# Side-chain replacements in a nanobody against a Brachybacterium NUDIX hydrolase

The site on this NUDIX hydrolase from Brachybacterium posed a mixed chemical problem. An acidic loop lay beside strands bearing both hydrophobic side chains and arginines, so a binder had to accommodate opposite charges, nonpolar surface and exposed backbone within a small area. All structures and changes in binding described here came from a computational model, and none was observed experimentally.

Target sequence, possibly one domain of the protein: MPLPVRQLSAVLDALPGPVRRKIVWCAVRLSQPRFLVSVCAVLRTADGRVLLFEHRFWEDGRWGVPSGHMLPGETPQAAAARELREESGLRSTDLRVIDVVGGQRHRVEIWLRGSIDIDEAPGQDVLQAREICRAALLPPEQAVRVARPGQARVLRAILAREEDGGSPRPCTPG

Starting nanobody (VHH): DVQLQASGGGSVQAGGSLRLSCVASQNNIDFIVVGWYRQVPGSQRERVALIRGETIKYAGSVEGRFTISRDNAKNSIYLQMNNLKPEDSAVYYCRAVATFIYWGQGTQVTVSS

Backbone model:
Amino acid sequence: MPLPVRQLSAVLDALPGPVRRKIVWCAVRLSQPRFLVSVCAVLRTADGRVLLFEHRFWEDGRWGVPSGHMLPGETPQAAAARELREESGLRSTDLRVIDVVGGQRHRVEIWLRGSIDIDEAPGQDVLQAREICRAALLPPEQAVRVARPGQARVLRAILAREEDGGSPRPCTPG
Amino acid sequence: DVQLQASGGGSVQAGGSLRLSCVASQNNIDFIVVGWYRQVPGSQRERVALIRGETIKYAGSVEGRFTISRDNAKNSIYLQMNNLKPEDSAVYYCRAVATFIYWGQGTQVTVSS
């Protein structure tokens, strides 16, 4: 017979803290759904162009923002920087999370923005992914037009917020 | 599609000069950055010189000896290399940035003692 919740709690409370924490953690891992977490980065040059990558194997819109999956222990910023470096050798600065999009099929996308420095890029021979053919630096309107549909929607919304130009006004203490 | 064709490499004794040329296959492309990079086998490609707008940058190891220039009418990028040293031996690649990042095929420079 399964133990009643009250009796199970009492057994757990009797354990040393480290052991109890491990048991609870394992139970959470076994009982909760898992999500694939991706980062997507809206990266701009100093003159405002948006970086896109052409994906060799995509069928619906071959262009997309730099993106990839988060690894255990990474912040979203570290994951975006790593993916950018691995795919292109480019470096980013001022990476900030700006949106989180819940997707279908247990997927979450974390969207960041930042800047890139194209002076130091070694070029396409650093591209590691057999998936990436080219990098393009496009004006924002053109980037939205060529990006794959799912990313284009989010990219359009992000860029529209940047054109609004506003930081929220500080709240006045009442 | 834009292609960059690099030329002007060769063998020269230390102290000599070479001029590299890089020609783009299409005219009237507004390149925002143009530059030269070099690579010794087993190493990563390193920046030698670039032009961004009116700003010109050189690697410290070549400053005062190399001069980068561009001629938009001829759709060309040049690297004048003076007082060459054996450590300048490498494959030199031109690079141009516009909508895409373009690389030339490379031209070998060999400087003998």

Numbering runs sequentially along each chain and follows no antibody scheme. A script chose the replacements, and each variant was built on and compared with the best design so far, the incumbent.

In the starting model, the nanobody's CDR3 lay against target strand residues R134 to L138. CDR2 and the framework faced the acidic loop, where binder R52 and K57 paired with target D119, R47 with E120, and R45 with D125.

## Variant 1: F to N at position 31

This replacement gave a large predicted gain and became the incumbent. Neither side chain at this CDR1 position made a steady target contact, so any effect was probably indirect. Binder R95 took up a salt bridge with target D119 as K57 lost its own, and binder I101 settled against target L137. Binder R52 also came near target R49, a like charge.

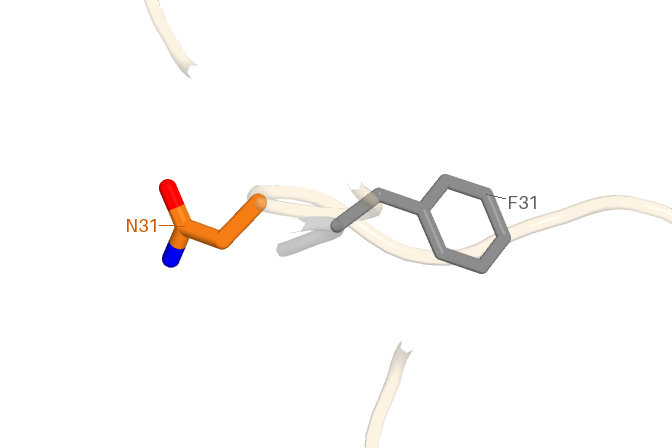
F to N at position 31, with no target residue near enough to draw; close-ups show old side chains in gray, new ones in orange and target residues in blue. Dashes in these pictures mark polar contacts in a single prediction; the text follows the consensus of the predictions, so the two can differ.

## Variant 2: L to I at position 50, T to G at position 99, I to Y at position 101

The variant was far inferior by the score and could not be placed confidently on the target. In the incumbent, L50 in CDR2 rested against target D119, while T99 and I101 in CDR3 made backbone hydrogen bonds with target L137 and A135, respectively. Flexible glycine or bulky tyrosine may have upset that pairing, but no replacement was isolated.

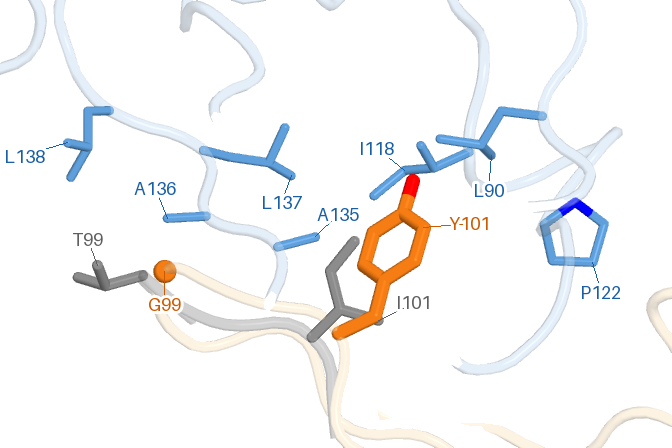
I to Y at position 101 and T to G at position 99, laid onto the earlier pose near target A135, A136, L137 and L138.

## Variant 3: R to Y at position 95, F to E at position 100

A large predicted loss followed, with no reliable binding mode. Both positions lay in CDR3: R95 had hydrogen-bonded to the backbone of target I118 and paired with D119, and F100 had packed against target W63, R134 and A136. The variant removed a complementary charge and put a carboxylate where a nonpolar ring had been. Either could have been costly.

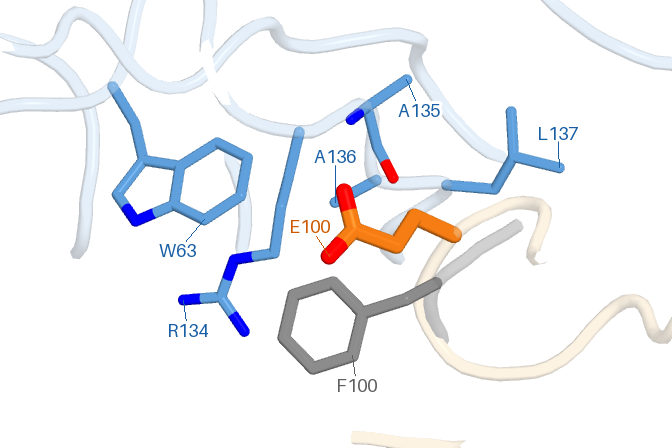
F to E at position 100, laid onto the earlier pose beside target W63, R134 and A136.

## Variant 4: R to K at position 95

By the score, lysine was far inferior, and the placement of the complex became uncertain. Positive charge alone was evidently insufficient. Arginine's longer reach and flat guanidinium group, with its several hydrogen-bond donors, probably let it engage the backbone of target I118 and the carboxylate of D119 together.

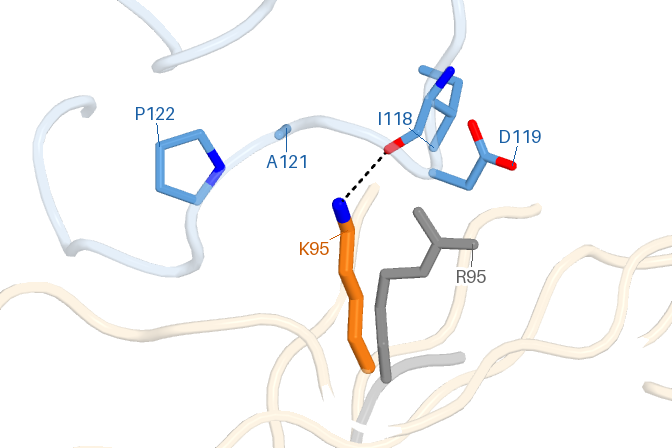
R to K at position 95, with target I118, D119, A121 and P122.

## Variant 5: L to N at position 50, F to W at position 100

This pair brought a large predicted loss. N50 hydrogen-bonded to the backbone of target D119, where leucine had only packed. W100 left the W63 patch for target L51, S88, L90, A135 and L137. Binder R95 lost its salt bridge with D119, and binder I101 moved from target L137 to I118. The larger ring may have forced this shift, although the asparagine could have contributed.

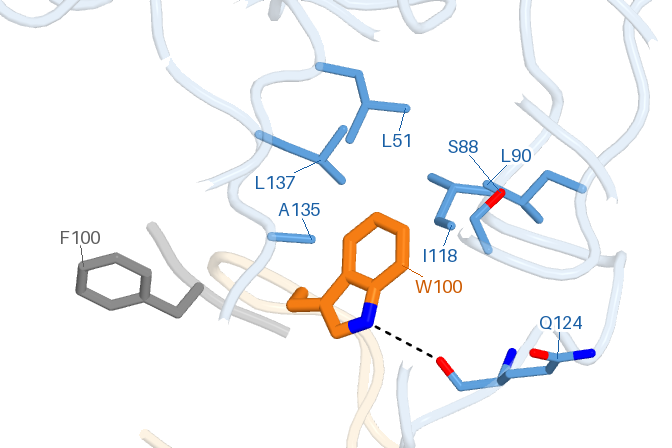
F to W at position 100, with target L51, S88, L90, A135 and L137.

## Variant 6: V to F at position 33

The score rated this variant far inferior. Valine in CDR1 had only grazed target D119, and phenylalanine made equally faint contact with D119 and R49. Binder R52 moved away from target R49, which should have eased repulsion, so the contacts did not explain the loss.

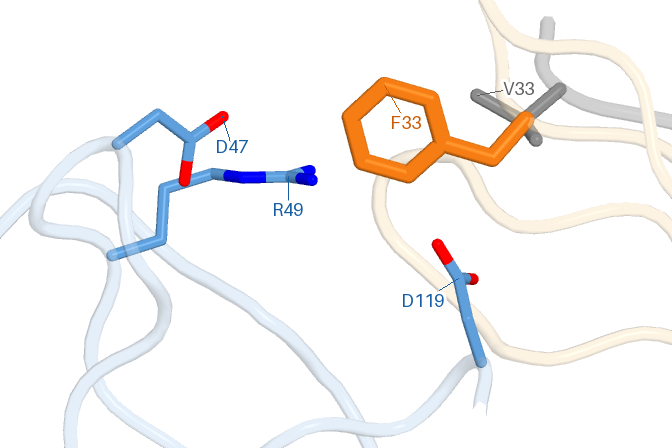
V to F at position 33, with target D47, R49 and D119.

## Variant 7: R to E at position 95, F to Y at position 100

The predicted loss was large, and no trustworthy pose emerged. Glutamate put a negative charge where arginine had paired with target D119, a likely source of repulsion. Tyrosine added a hydroxyl to the ring that had lain against target W63, but its separate effect could not be read.

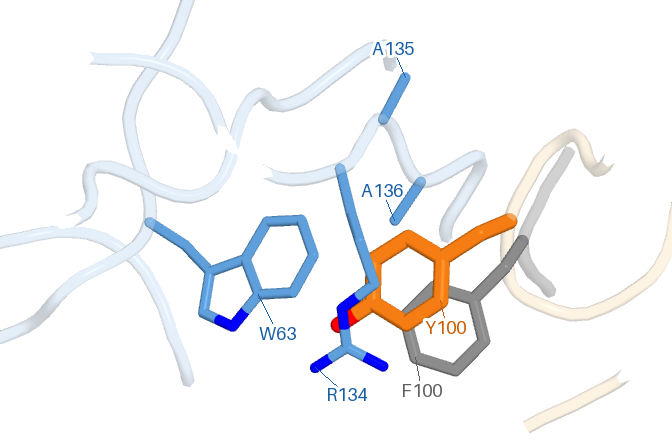
F to Y at position 100, laid onto the earlier pose beside target W63, R134 and A136.

## Variant 8: R to F at position 95, I to M at position 101

This combination was far inferior by the score, and its position on the target was unresolved. Phenylalanine could supply neither arginine's hydrogen bond to target I118 nor its salt bridge with D119. Methionine kept position 101 hydrophobic but gave up the branched shape that had fitted against target L137.

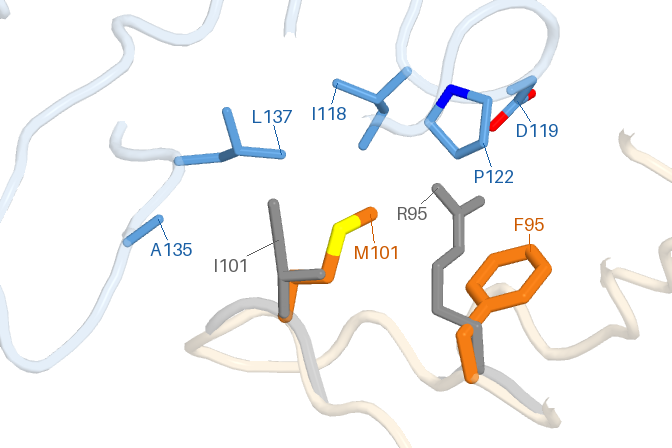
I to M at position 101 and R to F at position 95, laid onto the earlier pose near target I118, D119, A135 and L137.

## Variant 9: F to D at position 100, I to L at position 101

These replacements produced a large predicted loss and no dependable pose, even with R95 retained. Short, charged aspartate was probably a poor cover for target W63 and A136, despite the nearby R134. Leucine lacked isoleucine's beta branch, which favors an extended backbone and may have supported pairing with target A135.

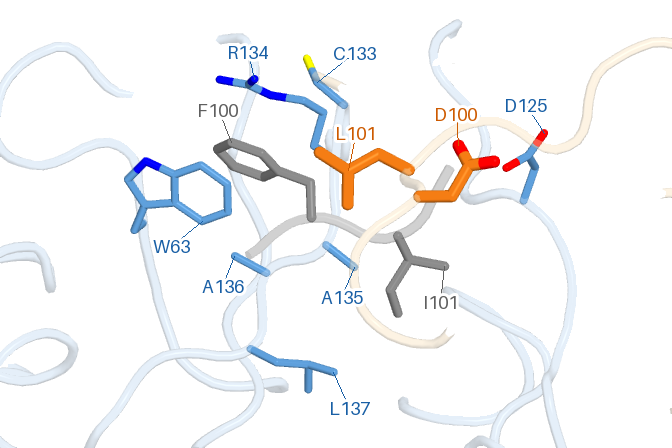
F to D at position 100 and I to L at position 101, laid onto the earlier pose near target W63, R134, A135 and L137.

## Variant 10: R to T at position 52, R to V at position 95, V to I at position 97

The result was far inferior by the score, with no convincing placement. Both arginines had formed salt bridges with target D119, and neutral side chains could replace neither. That plausibly outweighed any relief from removing R52's charge near target R49. The effect of enlarging V97, which had touched target I118 from CDR3, remained unknown.

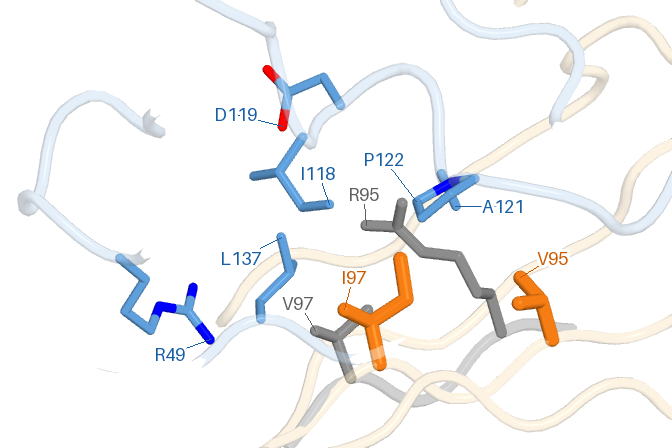
V to I at position 97 and R to V at position 95, with target R49, I118, D119 and L137.

## Variant 11: N to Y at position 31, I to S at position 32

A large loss was predicted. Tyrosine, like asparagine, found no lasting contact, while S32 made a hydrogen bond to target R49 that isoleucine had lacked. Binder R52 drew away from R49, but binder R95 lost its salt bridge with target D119. Position 31 was aromatic again, as in the start, which also lacked that bridge, suggesting an indirect effect of the ring.

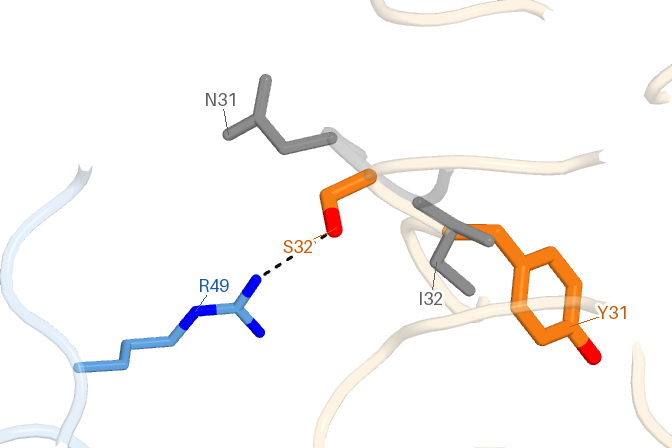
I to S at position 32 and N to Y at position 31, with the old binder laid onto the new pose near target R49.

## Variant 12: V to I at position 33, F to I at position 100

The score placed this variant far below the incumbent. I100 kept phenylalanine's partners, target W63, R134 and A136, while position 33 shifted its marginal contact from target D119 to I118. Binder T99 and W103 added packing, but Y37 left target P122 and R95 lost its salt bridge with D119. Since enlarging V33 alone had already caused a predicted loss, that position was the likelier cause.

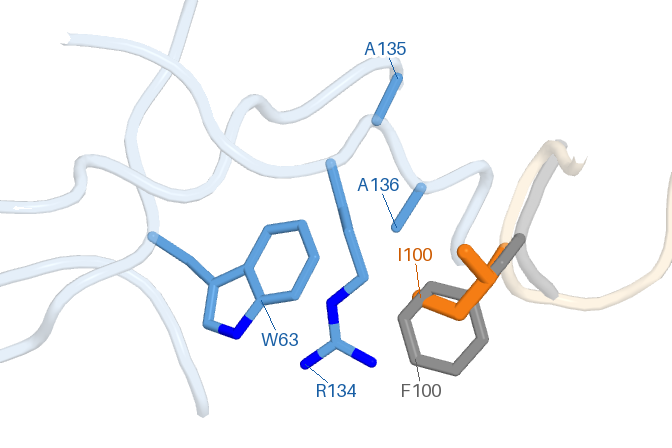
F to I at position 100, with target W63, R134, A135 and A136.

## Variant 13: F to G at position 100

Glycine caused a large predicted loss and left the binding mode undefined. It removed the whole side chain that had covered target W63, R134 and A136, and probably loosened the CDR3 backbone. As a lone replacement, it indicated that the modelled interface needed a side chain here.

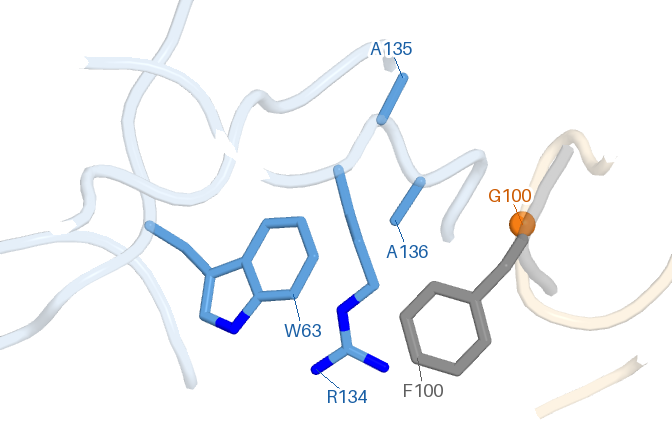
F to G at position 100, laid onto the earlier pose beside target W63, R134 and A136.

## Variant 14: I to T at position 101

Threonine was far inferior by the score and yielded no credible pose. It retained the beta branch and, in principle, could still pair its backbone with target A135. Being smaller and polar, however, it was probably a poor partner for target L137.

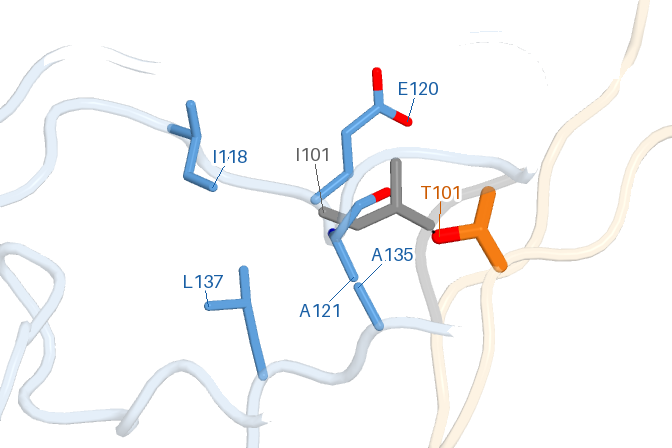
I to T at position 101, with target I118, A135 and L137.

## Variant 15: I to S at position 32, A to N at position 98

The pair delivered a clear predicted gain and was carried forward as the incumbent. Position 32 had no persistent contact before or after, and N98 in CDR3 kept alanine's backbone hydrogen bond to target R49. Elsewhere, binder R45 and W103 gained packing with target Q124, binder T99 met target L138, and R52 moved clear of R49. The complex may have seated better, but neither replacement could be credited alone.

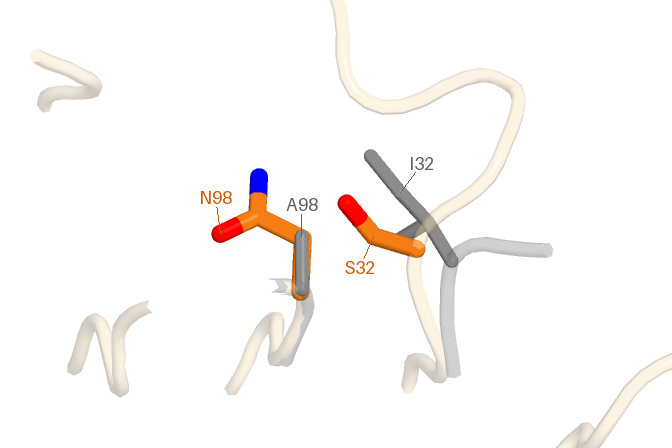
A to N at position 98 and I to S at position 32, with no target residue close enough to draw.

## Variant 16: R to Q at position 95

A large predicted loss resulted, and the model could not settle on a pose. Glutamine could donate hydrogen bonds, but it was shorter than arginine and had no charge to offer target D119. Together with the lysine variant, this suggested that the position needed both charge and arginine's geometry.

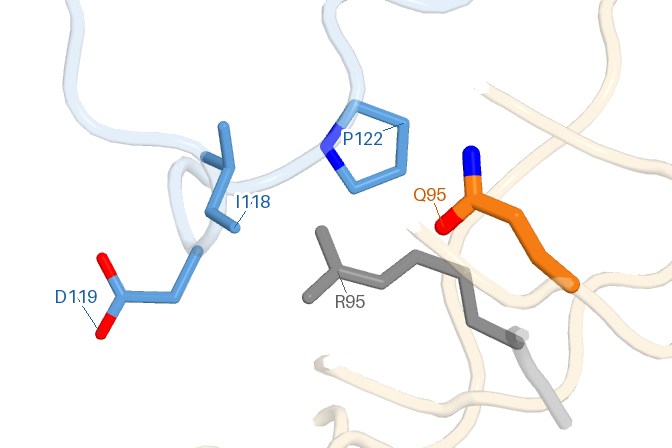
R to Q at position 95, with target I118, D119 and P122.

## Variant 17: N to I at position 28, R to K at position 52, F to I at position 100

This variant was clearly superior by the score and became the incumbent. Position 28 in CDR1 remained without a regular contact. K52 preserved the salt bridge with target D119, and I100 preserved packing with target W63, R134 and A136. Binder R95 added packing against target I118, and I101 engaged target A135 through both packing and a backbone hydrogen bond. The source of the gain was not isolated, but isoleucine was evidently acceptable at position 100 in this setting.

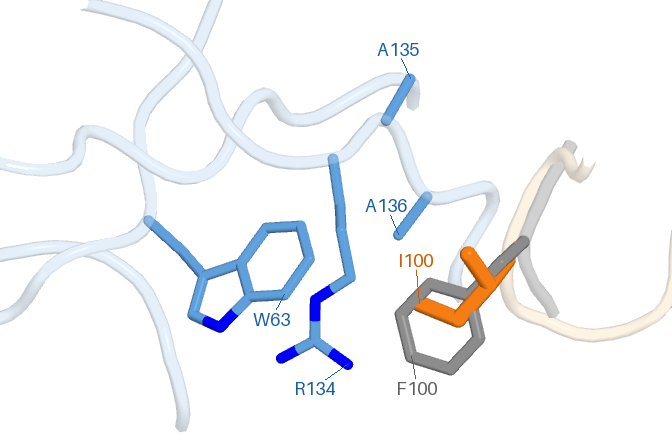
F to I at position 100, with target W63, R134, A135 and A136.

## Variant 18: R to I at position 95, N to P at position 98, I to V at position 100

The model predicted a large loss and offered no reliable placement. Isoleucine removed arginine's polar bonds to target I118 and D119. Proline constrained the backbone that had hydrogen-bonded to target R49, and valine shortened the side chain facing target W63. Any of these could have contributed.

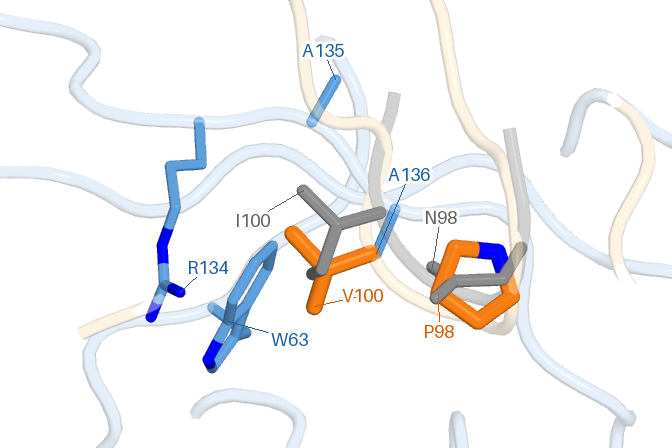
I to V at position 100 and N to P at position 98, with target W63, R134, A135 and A136.

## The resulting design

Variant 17 was the best overall, far superior to the start by the score and with a confidently predicted interface. It carried I28, N31, S32, K52, N98 and I100.

Its sequence: DVQLQASGGGSVQAGGSLRLSCVASQNIIDNSVVGWYRQVPGSQRERVALIKGETIKYAGSVEGRFTISRDNAKNSIYLQMNNLKPEDSAVYYCRAVNTIIYWGQGTQVTVSS

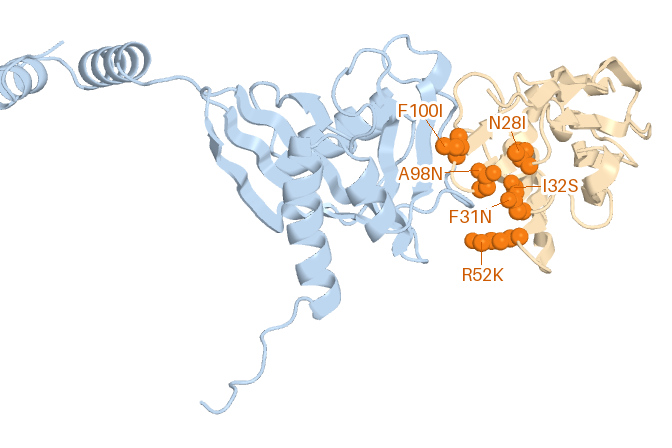
The whole final complex, with the target in pale blue, the binder in pale orange and side chains that differ from the start as orange spheres.

## What the predictions favored at this site

At the acidic loop, the predictions favored arginine at binder position 95, engaging the backbone of target I118 and the side chain of D119. Every variant lacking it lost a confident pose. Position 52 accepted arginine or lysine opposite D119. Binder R47 paired with target E120, while Y37, L50, V97 and W103 supplied surrounding packing.

Along the strands, they favored a CDR3 whose backbone at positions 98, 99 and 101 could hydrogen-bond to target R49, L137 and A135, respectively. Position 100 suited a medium-sized hydrophobe, phenylalanine or isoleucine, against target W63, R134 and A136. Position 101 suited isoleucine against L137.

The replacements to avoid, on the evidence of single changes, were lysine or glutamine at position 95, glycine at 100, threonine at 101 and phenylalanine at 33. Acidic residues or tryptophan at position 100 were suspect but tested only in combination. Finally, the predictions favored asparagine over phenylalanine at position 31, so even a residue with no steady target contact could matter.